# Reading side-chain substitutions in a minibinder against a Nudix hydrolase domain

The target is a Nudix hydrolase domain-containing protein from Actinomycetes.

Target sequence: MVHSGPDLLTLAAAYADAHLAQAEYDNARAWLEHARQDRMDPLSAEVWVLDSTFQHVLLVKHRWRGWVPPGGRIEPGETPRTAARRELFEETGVTAELLDVPAAVSVRSYRPDWSPTLGLSYAAVIDISIPLIGEAHQPAAWLPLTQHWQSTFPDDRPRIRRFTEQLARVRSGSTR

Starting binder sequence: MSALDKLTPEQLEVLTKFAEEIVKAFKERGGYSPDSGDKLYKALKSAAAAYFPDDDFDEDALREIVRRVMAAQ

This is the structural model for those sequences.
């Protein structure tokens, strides 16, 4: 019975958030229906951190993946949101409240020799002036959403831009 | 004769806990309503398949668990 997959709390939280996410990519919800055939590697969680003007996203420069949102594997006993907050802090020094609705759910292979796994993307909005403390060899920086950046995941920018535009519209409409 | 009679006690307990945690998550994100049954079922089905990869659960059993958990809200 040695299990290596996620525990009950982690699965329940992840699968609920997968079905609640604002955007679905990679047919992720359909992928979940066949997960028993694909032994599950650890799930992944990340945060799309936007500044208050909705013009920049906080990324980290991975040694070989290029610029990616702060994130990583969900550890045993964590919910995806806990993992996302932990990774955000570890990689950038930032502590932020995540928005209630997950921004996106996707399925990706994070190494050539790994099976695809579910990824949950959360979001946060913070002041751009908050200091960043990146990890050694993985600098953290704000990048403009109008700028292309080098990444093994080229779809990140259009996905984050779409979410950001939708969020900006909702917030401008709801403050009246 | 319940749709649940084919489940072992462990399966019933774990699947019910999944459904309860999924409903809790939906409520916390503002996504829970009396019309959420199909989404809750799909989330439960996916979690059940991942946790019990060698088992195959009848749809009626999973939907009954969802109904019971929703009725208890």
């Amino acid at each position: 019975m040695v299990h290596s997959g996620p525990d009950l709390l982690t699965l329940a939280a992840a699968y609920a958030d997968a079905h609640l996410a604002q955007a679905e990519y990679d047919n992720a919800r359909a992928w979940l229906e066949h997960a028993r055939q694909d032994r599950m590697d650890p799930l992944s969680a990340e945060v799309w951190v936007l500044d208050s003007t909705f013009q920049h996203v906080l990324l980290v420069k991975h040694r070989w993946r290029g610029w990616v949102p702060p994130g990583g594997r969900i550890e045993p006993g964590e919910t995806p949101r806990t993992a996302a907050r932990r990774e955000l802090f570890e990689e950038t020094g930032v502590t932020a409240e995540l928005l209630d609705v997950p921004a996106a759910v996707s399925v990706r292979s994070y190494r050539p020799d790994w099976s695809p796994t579910l990824g949950l993307s959360y979001a946060a909005v913070i002041d751009i002036s908050i200091p960043l403390i990146g990890e050694a060899h993985q600098p953290a920086a704000w990048l403009p959403l109008t700028q292309h950046w080098q990444s093994t995941f080229p779809d990140d920018r259009p996905r984050i831009r779409r979410f950001t535009e939708q969020l900006a519209r909702v917030r401008s409409g709801s403050t009246r | 004769m319940s749709a649940l009679d084919k489940l072992t006690p462990e399966q019933l307990e774990v699947l019910t806990k999944f459904a309860e945690e999924i409903v809790k998550a939906f409520k916390e994100r503002g996504g829970y309503s009396p019309d959420s049954g199909d989404k809750l079922y799909k989330a439960l089905k996916s979690a059940a398949a991942a946790y019990f990869p060698d088992d195959d659960f009848d749809e009626d059993a999973l939907r009954e668990i969802v109904r019971r958990v929703m009725a208890a809200q």

All structures and binding effects here are computed predictions that only experiments could confirm.

## 1. Lys42→Thr

Lys42→Thr, in the binder's second helix, scores below the starting design, which remains the baseline. The lysine only grazes target His19, yet with threonine the binder cannot be placed reliably on the target. A long, positive side chain may be useful here, although so faint a contact does not explain the drop.

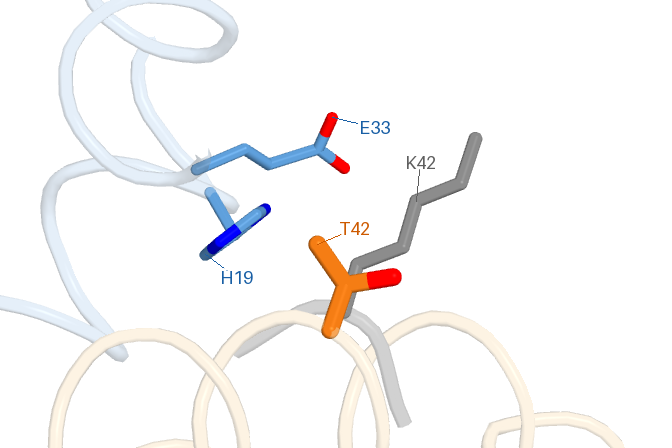
Binder Lys42→Thr with target His19 and Glu33, showing the old side chain in gray, the new one in orange and target residues in blue. In every panel, a dashed line is a polar contact in that particular model; the discussion ignores those that don't recur across predictions.

## 2. Ala25→Thr

In the binder's first helix, Ala25→Thr is predicted to be helpful. Alanine hardly reaches target Ala16 and Leu20, whereas threonine rests against Ala16. The slightly larger side chain probably fills space left open by that small target residue. Thr25 is carried forward in the new baseline.

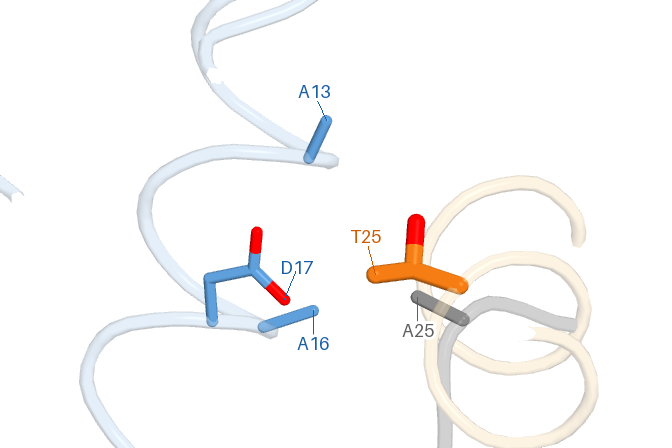
Binder Ala25→Thr with target Ala13, Ala16 and Asp17.

## 3. Glu28→Pro

The first-helix substitution Glu28→Pro scores far below the baseline. Glutamate has only a marginal contact with target Asp100, and the variant has no dependable bound model. Proline lacks the backbone amide hydrogen that helical hydrogen bonding needs, so a distorted binder helix is a likelier cause than the missing contact.

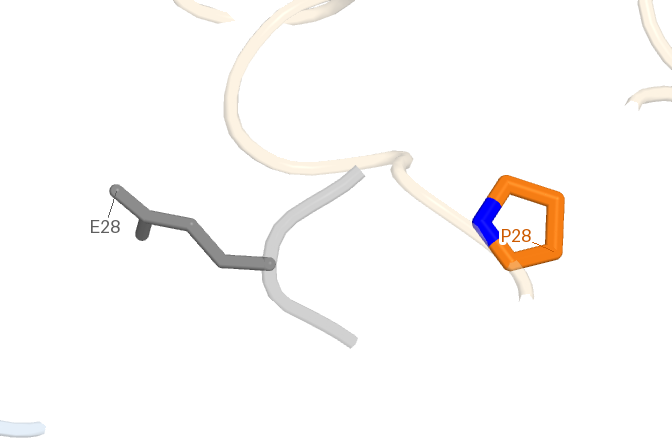
Binder Glu28→Pro, with the variant laid onto the earlier design's pose and no target residue near enough to draw.

## 4. Phe52→Asp

Phe52→Asp, in the loop after the binder's second helix, is predicted to be very harmful. Phenylalanine merely brushes target Met1, but with aspartate the binding arrangement becomes uncertain. The interface offers little explanation. Possibly the ring supports the binder's own fold in a way that a small, charged group cannot.

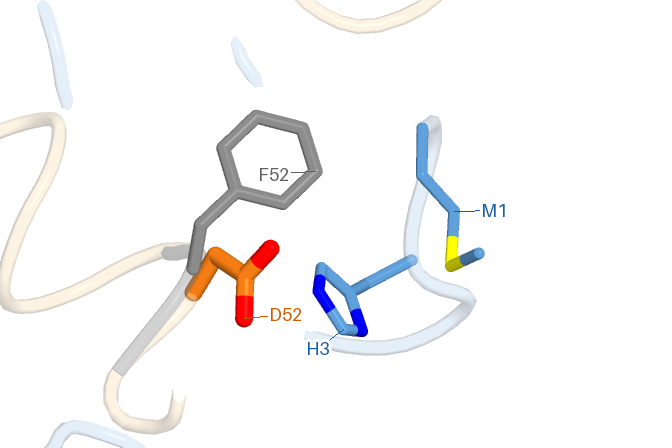
Binder Phe52→Asp with target Met1 and His3.

## 5. Arg29→Lys

With Arg29→Lys in its first helix, the binder scores far below the baseline. Arginine forms a salt bridge with target Asp17 and lies against target Leu20, Arg81 and Asp100, despite sharing Arg81's positive charge. Lysine keeps the charge but gives no convincing complex. This suggests that the site depends on arginine's longer reach or its flat guanidinium group, which can donate hydrogen bonds in several directions.

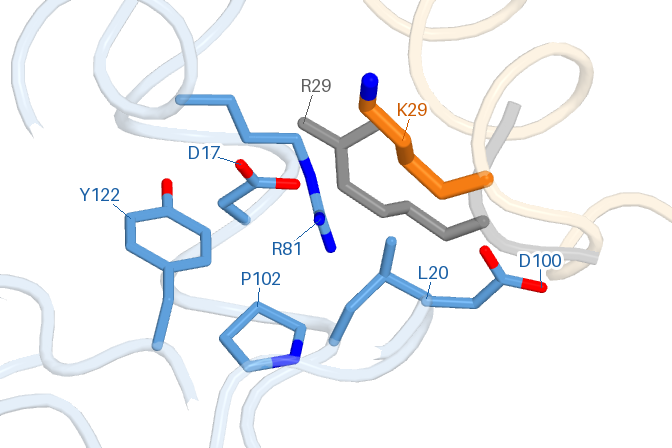
Binder Arg29→Lys with target Asp17, Leu20, Arg81, Asp100, Pro102 and Tyr122.

## 6. Ile22→Phe

Ile22→Phe, also in the first helix, is predicted to be harmful. Isoleucine covers target Ala12 and Ala16, while phenylalanine leaves Ala12 and extends to target Tyr15 and His19.

The second helix's contacts change too. Binder Ala43 switches from target His19 to Tyr15, and binder Tyr51 gains contact with target Gln37. Binder Ala50 loses both its contact with Tyr15 and its backbone hydrogen bond to Gln37. The ring seems to intrude on surface that the neighbouring helix already uses.

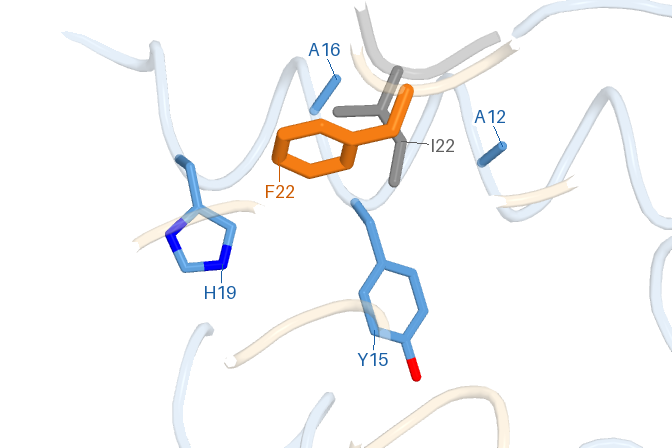
Binder Ile22→Phe with target Ala12, Tyr15, Ala16 and His19.

## 7. Phe26→Leu

The variant carrying Phe26→Leu scores far below the baseline. From the binder's first helix, phenylalanine lies across target Ala16 and Leu20; with leucine, no trustworthy placement emerges. Both side chains are hydrophobic, so this patch probably calls for the particular size and flat shape of the phenyl ring.

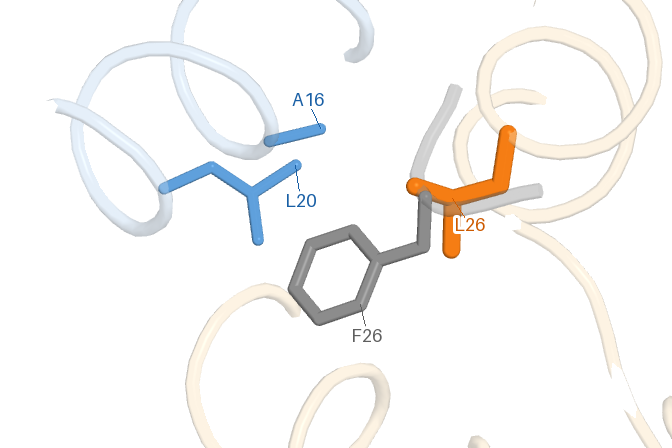
Binder Phe26→Leu with target Ala16 and Leu20.

## 8. Glu21→Val and Ser46→Asp

Together, Glu21→Val in the first helix and Ser46→Asp in the second are predicted to be very helpful, and both enter the baseline. Where glutamate meets only target Ala12, valine nestles among target Leu9, Ala12 and Ala13, a nonpolar patch that should suit it. Aspartate keeps serine's contacts with target Tyr15 and Leu32 and adds a hydrogen bond to target His19. It also meets target Glu33, although both are negative.

Elsewhere, binder Arg29 gains a hydrogen bond to the backbone of target Asp100, and binder Ala47 and Tyr51 settle against target Tyr15 and Gln37, respectively. The salt bridge from binder Asp54 to target Arg36 is lost. Because the substitutions arrive together, neither can take the credit alone.

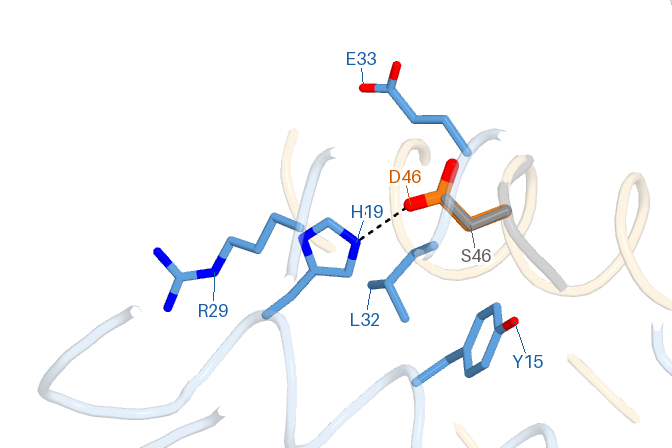
Binder Ser46→Asp with the target's Tyr15, His19, Arg29, Leu32 and Glu33.

## 9. Ala50→Tyr

Ala50→Tyr, in the second helix, scores far below the new baseline. Alanine sits against target Tyr15 and shares a backbone hydrogen bond with target Gln37. Tyrosine spreads over target His3, Pro6, Leu11, Tyr15, Arg36, Gln37 and Met40, but that bond disappears.

Binder Arg29 also loses its hydrogen bond to target Asp100, while binder Tyr51 and Pro53 part from target Gln37 and Arg36, respectively. The ring may act as a wedge, gaining contacts of its own at the expense of the wider fit.

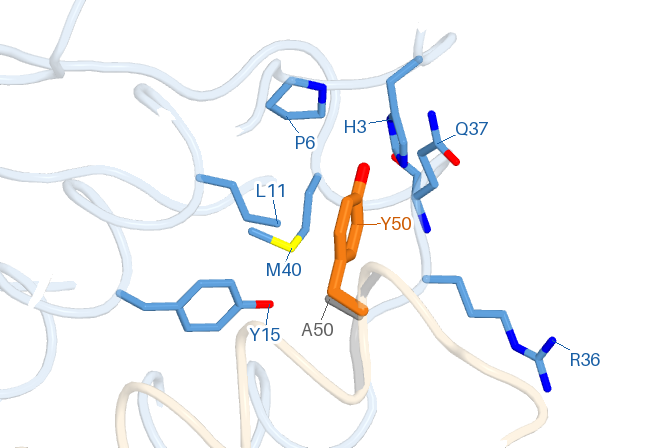
Binder Ala50→Tyr with target His3, Pro6, Leu11, Tyr15, Arg36, Gln37 and Met40.

## 10. Gly31→Ala

Gly31→Ala, in the loop following the first helix, scores above the baseline and is kept. Glycine only skims target Leu20, whereas alanine's methyl group fits against it. This added nonpolar contact is a plausible source of the gain, and alanine may also steady the loop by restricting backbone motion.

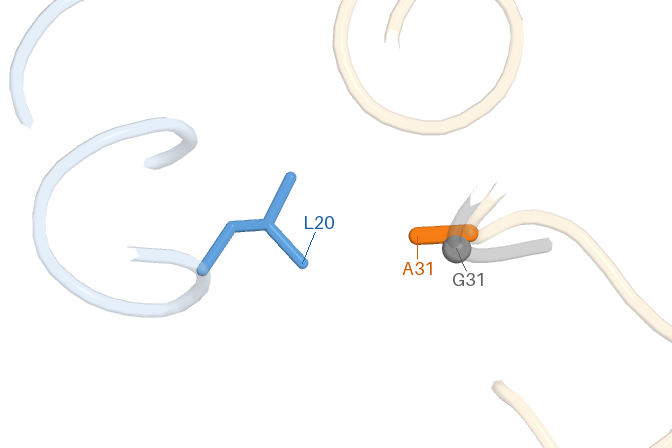
Binder Gly31→Ala with target Leu20.

## 11. Ala50→Ile

Back in the second helix, Ala50→Ile is predicted to be strongly harmful. Alanine's contact with target Tyr15 and its backbone hydrogen bond to target Gln37 give way to a complex too uncertain to interpret. As with tyrosine, the likely trouble is extra bulk where the two backbones come close.

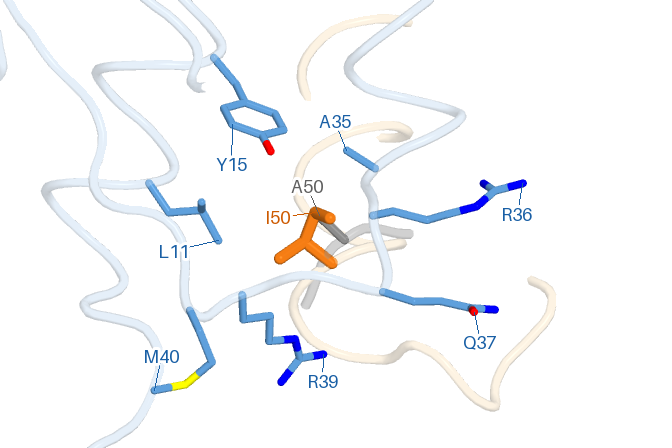
Binder Ala50→Ile with target Leu11, Tyr15, Ala35, Arg36, Gln37, Arg39 and Met40.

## 12. Lys17→Phe and Ala50→Asp

A variant combining Lys17→Phe in the first helix with Ala50→Asp in the second scores far below the baseline. Phenylalanine makes fuller contact with target Leu8 than lysine does. Aspartate touches target Leu11 and Tyr15, hydrogen-bonds to Tyr15 and forms a salt bridge with target Arg39, but lacks alanine's backbone bond to target Gln37.

Binder Lys42 also loses the contact with target His19 and the salt bridge to target Glu33 that it has in this baseline, while binder Asp46 is no longer near Glu33's like charge. Crowding at binder position 50 would fit the earlier variants, though the two substitutions cannot be judged separately.

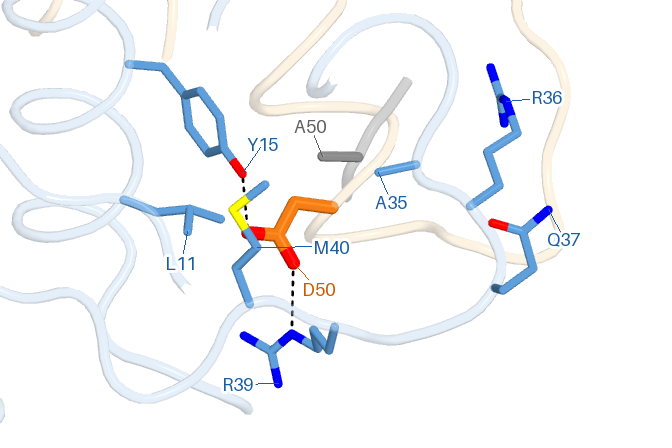
Binder Ala50→Asp with target Leu11, Tyr15, Ala35, Arg36, Gln37, Arg39 and Met40.

## 13. Phe18→Met

Phe18→Met in the first helix is predicted to be harmless, scoring about level with the baseline, which keeps phenylalanine. Methionine retains the contacts with target Leu8 and Ala12 but not Leu11, and binder Tyr51 loses touch with target Gln37. A flexible nonpolar chain apparently covers enough of this patch to stand in for the ring.

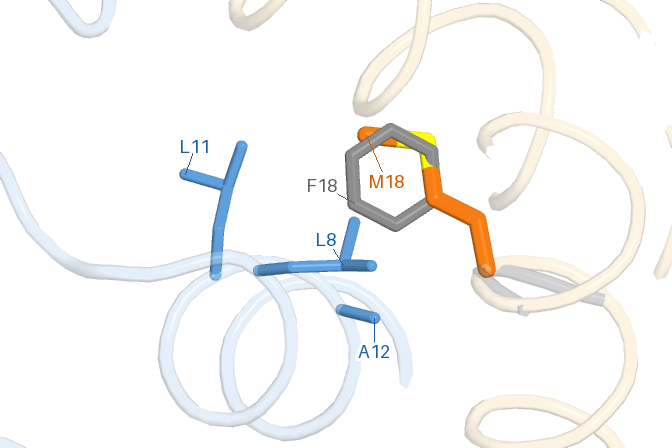
Binder Phe18→Met with target Leu8, Leu11 and Ala12.

## 14. Arg67→Ala

In the binder's third helix, Arg67→Ala scores about the same as the baseline and is not carried forward. Neither side chain makes a lasting contact with the target, which is consistent with the neutral result.

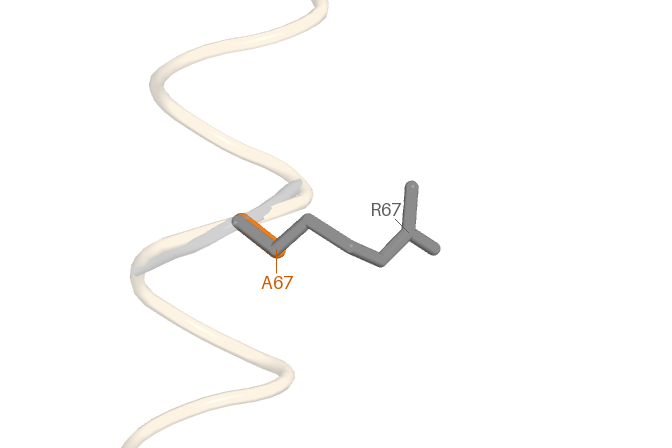
Binder Arg67→Ala, with no target residue near enough to draw.

## 15. Arg29→Met and Lys39→Leu

Pairing Arg29→Met in the first helix with Lys39→Leu in the second is predicted to be very harmful. Methionine lies against target Asp17, Leu20, Asp100 and Pro102, but cannot reproduce arginine's salt bridge to Asp17 or its hydrogen bond to Asp100's backbone. Leucine rests on target His19, which lysine scarcely reaches, and binder Ala50 loses contact with target Tyr15. Given the result with lysine at binder position 29, losing arginine is the likelier cause, although leucine's effect is not isolated.

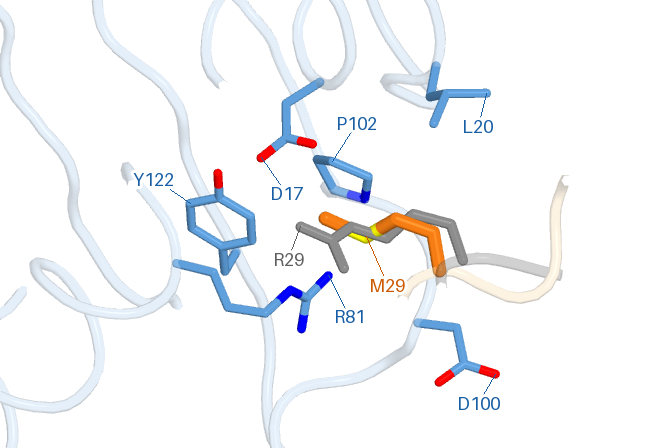
Binder Arg29→Met with target Asp17, Leu20, Arg81, Asp100, Pro102 and Tyr122.

## 16. Lys42→Tyr and Pro53→Tyr

With Lys42→Tyr in the second helix and Pro53→Tyr in the following loop, the variant scores far below the baseline. Binder Tyr42 gives up lysine's salt bridge to target Glu33 and keeps only a glancing contact with target His19. Binder Tyr53 retains proline's contact with target Arg36, adds target Gln37 and Asp38, and hydrogen-bonds to Asp38's side chain and backbone. Binder Ala50 also reaches Arg36. The loss of lysine may outweigh these gains, but removing proline could also loosen the loop.

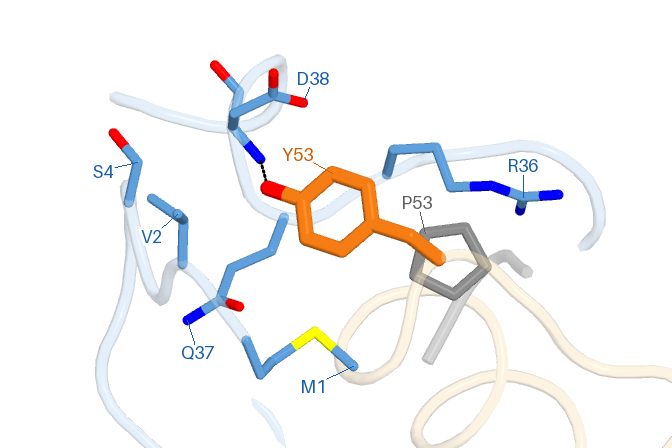
Binder Pro53→Tyr with target Met1, Val2, Ser4, Arg36, Gln37 and Asp38.

## 17. Phe26→Tyr

Phe26→Tyr in the first helix is predicted to be highly harmful. Phenylalanine rests on target Ala16 and Leu20, and adding just a hydroxyl leaves the binder without a credible docked position. That polar group may lack room or a hydrogen-bond partner. Taken with the leucine variant, this points to a position sensitive to both shape and polarity.

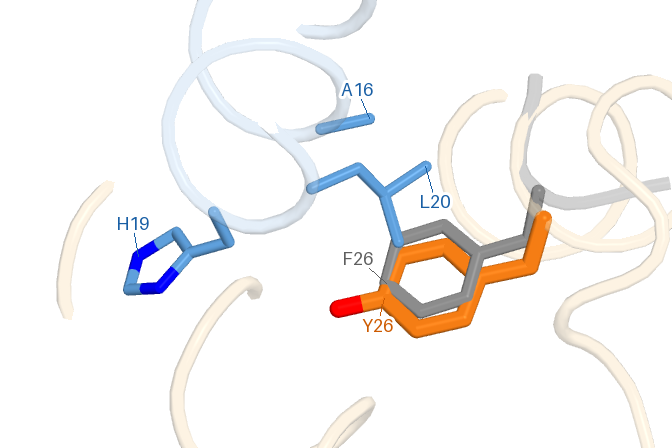
Binder Phe26→Tyr with target Ala16, His19 and Leu20.

## 18. Val21→Leu

Val21→Leu, in the first helix, scores far below the baseline. Leucine keeps valine's contacts with target Leu9 and Ala12 but trades target Ala13 for Leu8. Farther away, binder Arg29 loses contact with target Arg81, and binder Lys42 loses both target His19 and the salt bridge to target Glu33. The longer side chain may shift the whole binder, which would explain these distant losses.

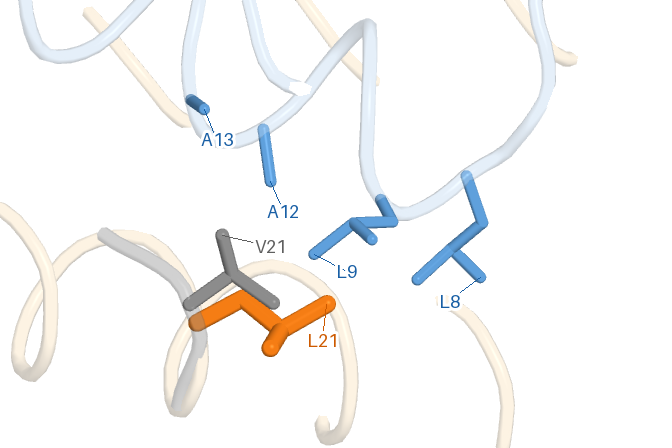
Binder Val21→Leu with target Leu8, Leu9, Ala12 and Ala13.

## What the target wants from a binder

The best design is variant 10, which carries Glu21→Val, Ala25→Thr, Gly31→Ala and Ser46→Asp. It scores far above the start, and its interface is predicted with confidence.

Final binder sequence: MSALDKLTPEQLEVLTKFAEVIVKTFKERGAYSPDSGDKLYKALKDAAAAYFPDDDFDEDALREIVRRVMAAQ

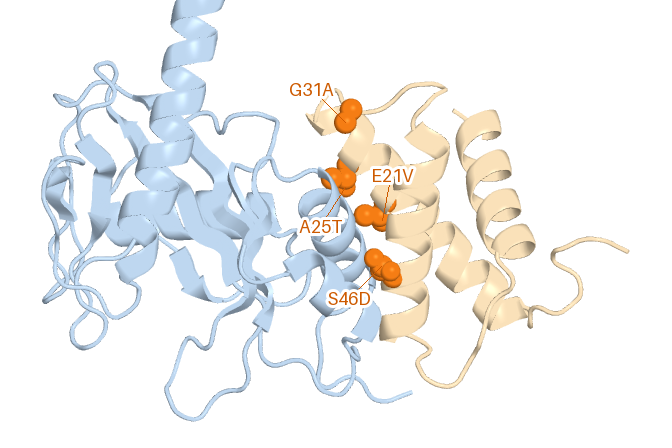
The whole final complex, with the target in pale blue, the binder in pale orange and side chains that differ from the start as orange spheres.

The predictions favor a closely fitted, mostly nonpolar cover for the target helix running from Leu8 to Leu20. On the binder, that means phenylalanine or methionine at 18, compact branched residues at Val21, Ile22 and Thr25, an unmodified ring at Phe26 and a methyl group at Ala31.

Among polar contacts, they favor binder Arg29 reaching target Asp17 and the Asp100 backbone, binder Lys42 pairing with target Glu33, and binder Asp46 hydrogen-bonding to target His19, though Asp46 is only assessed alongside Val21. Beside target Tyr15 and Gln37, they favor a small alanine at binder position 50, where the backbones meet.

The changes to avoid in the binder, on these predictions, are added bulk at Val21, Ile22 or Ala50, proline at 28, aspartate at 52, and even conservative replacements of Phe26 or Arg29. New local contacts are a poor guide when established ones vanish elsewhere, so each substitution is best judged across the whole interface.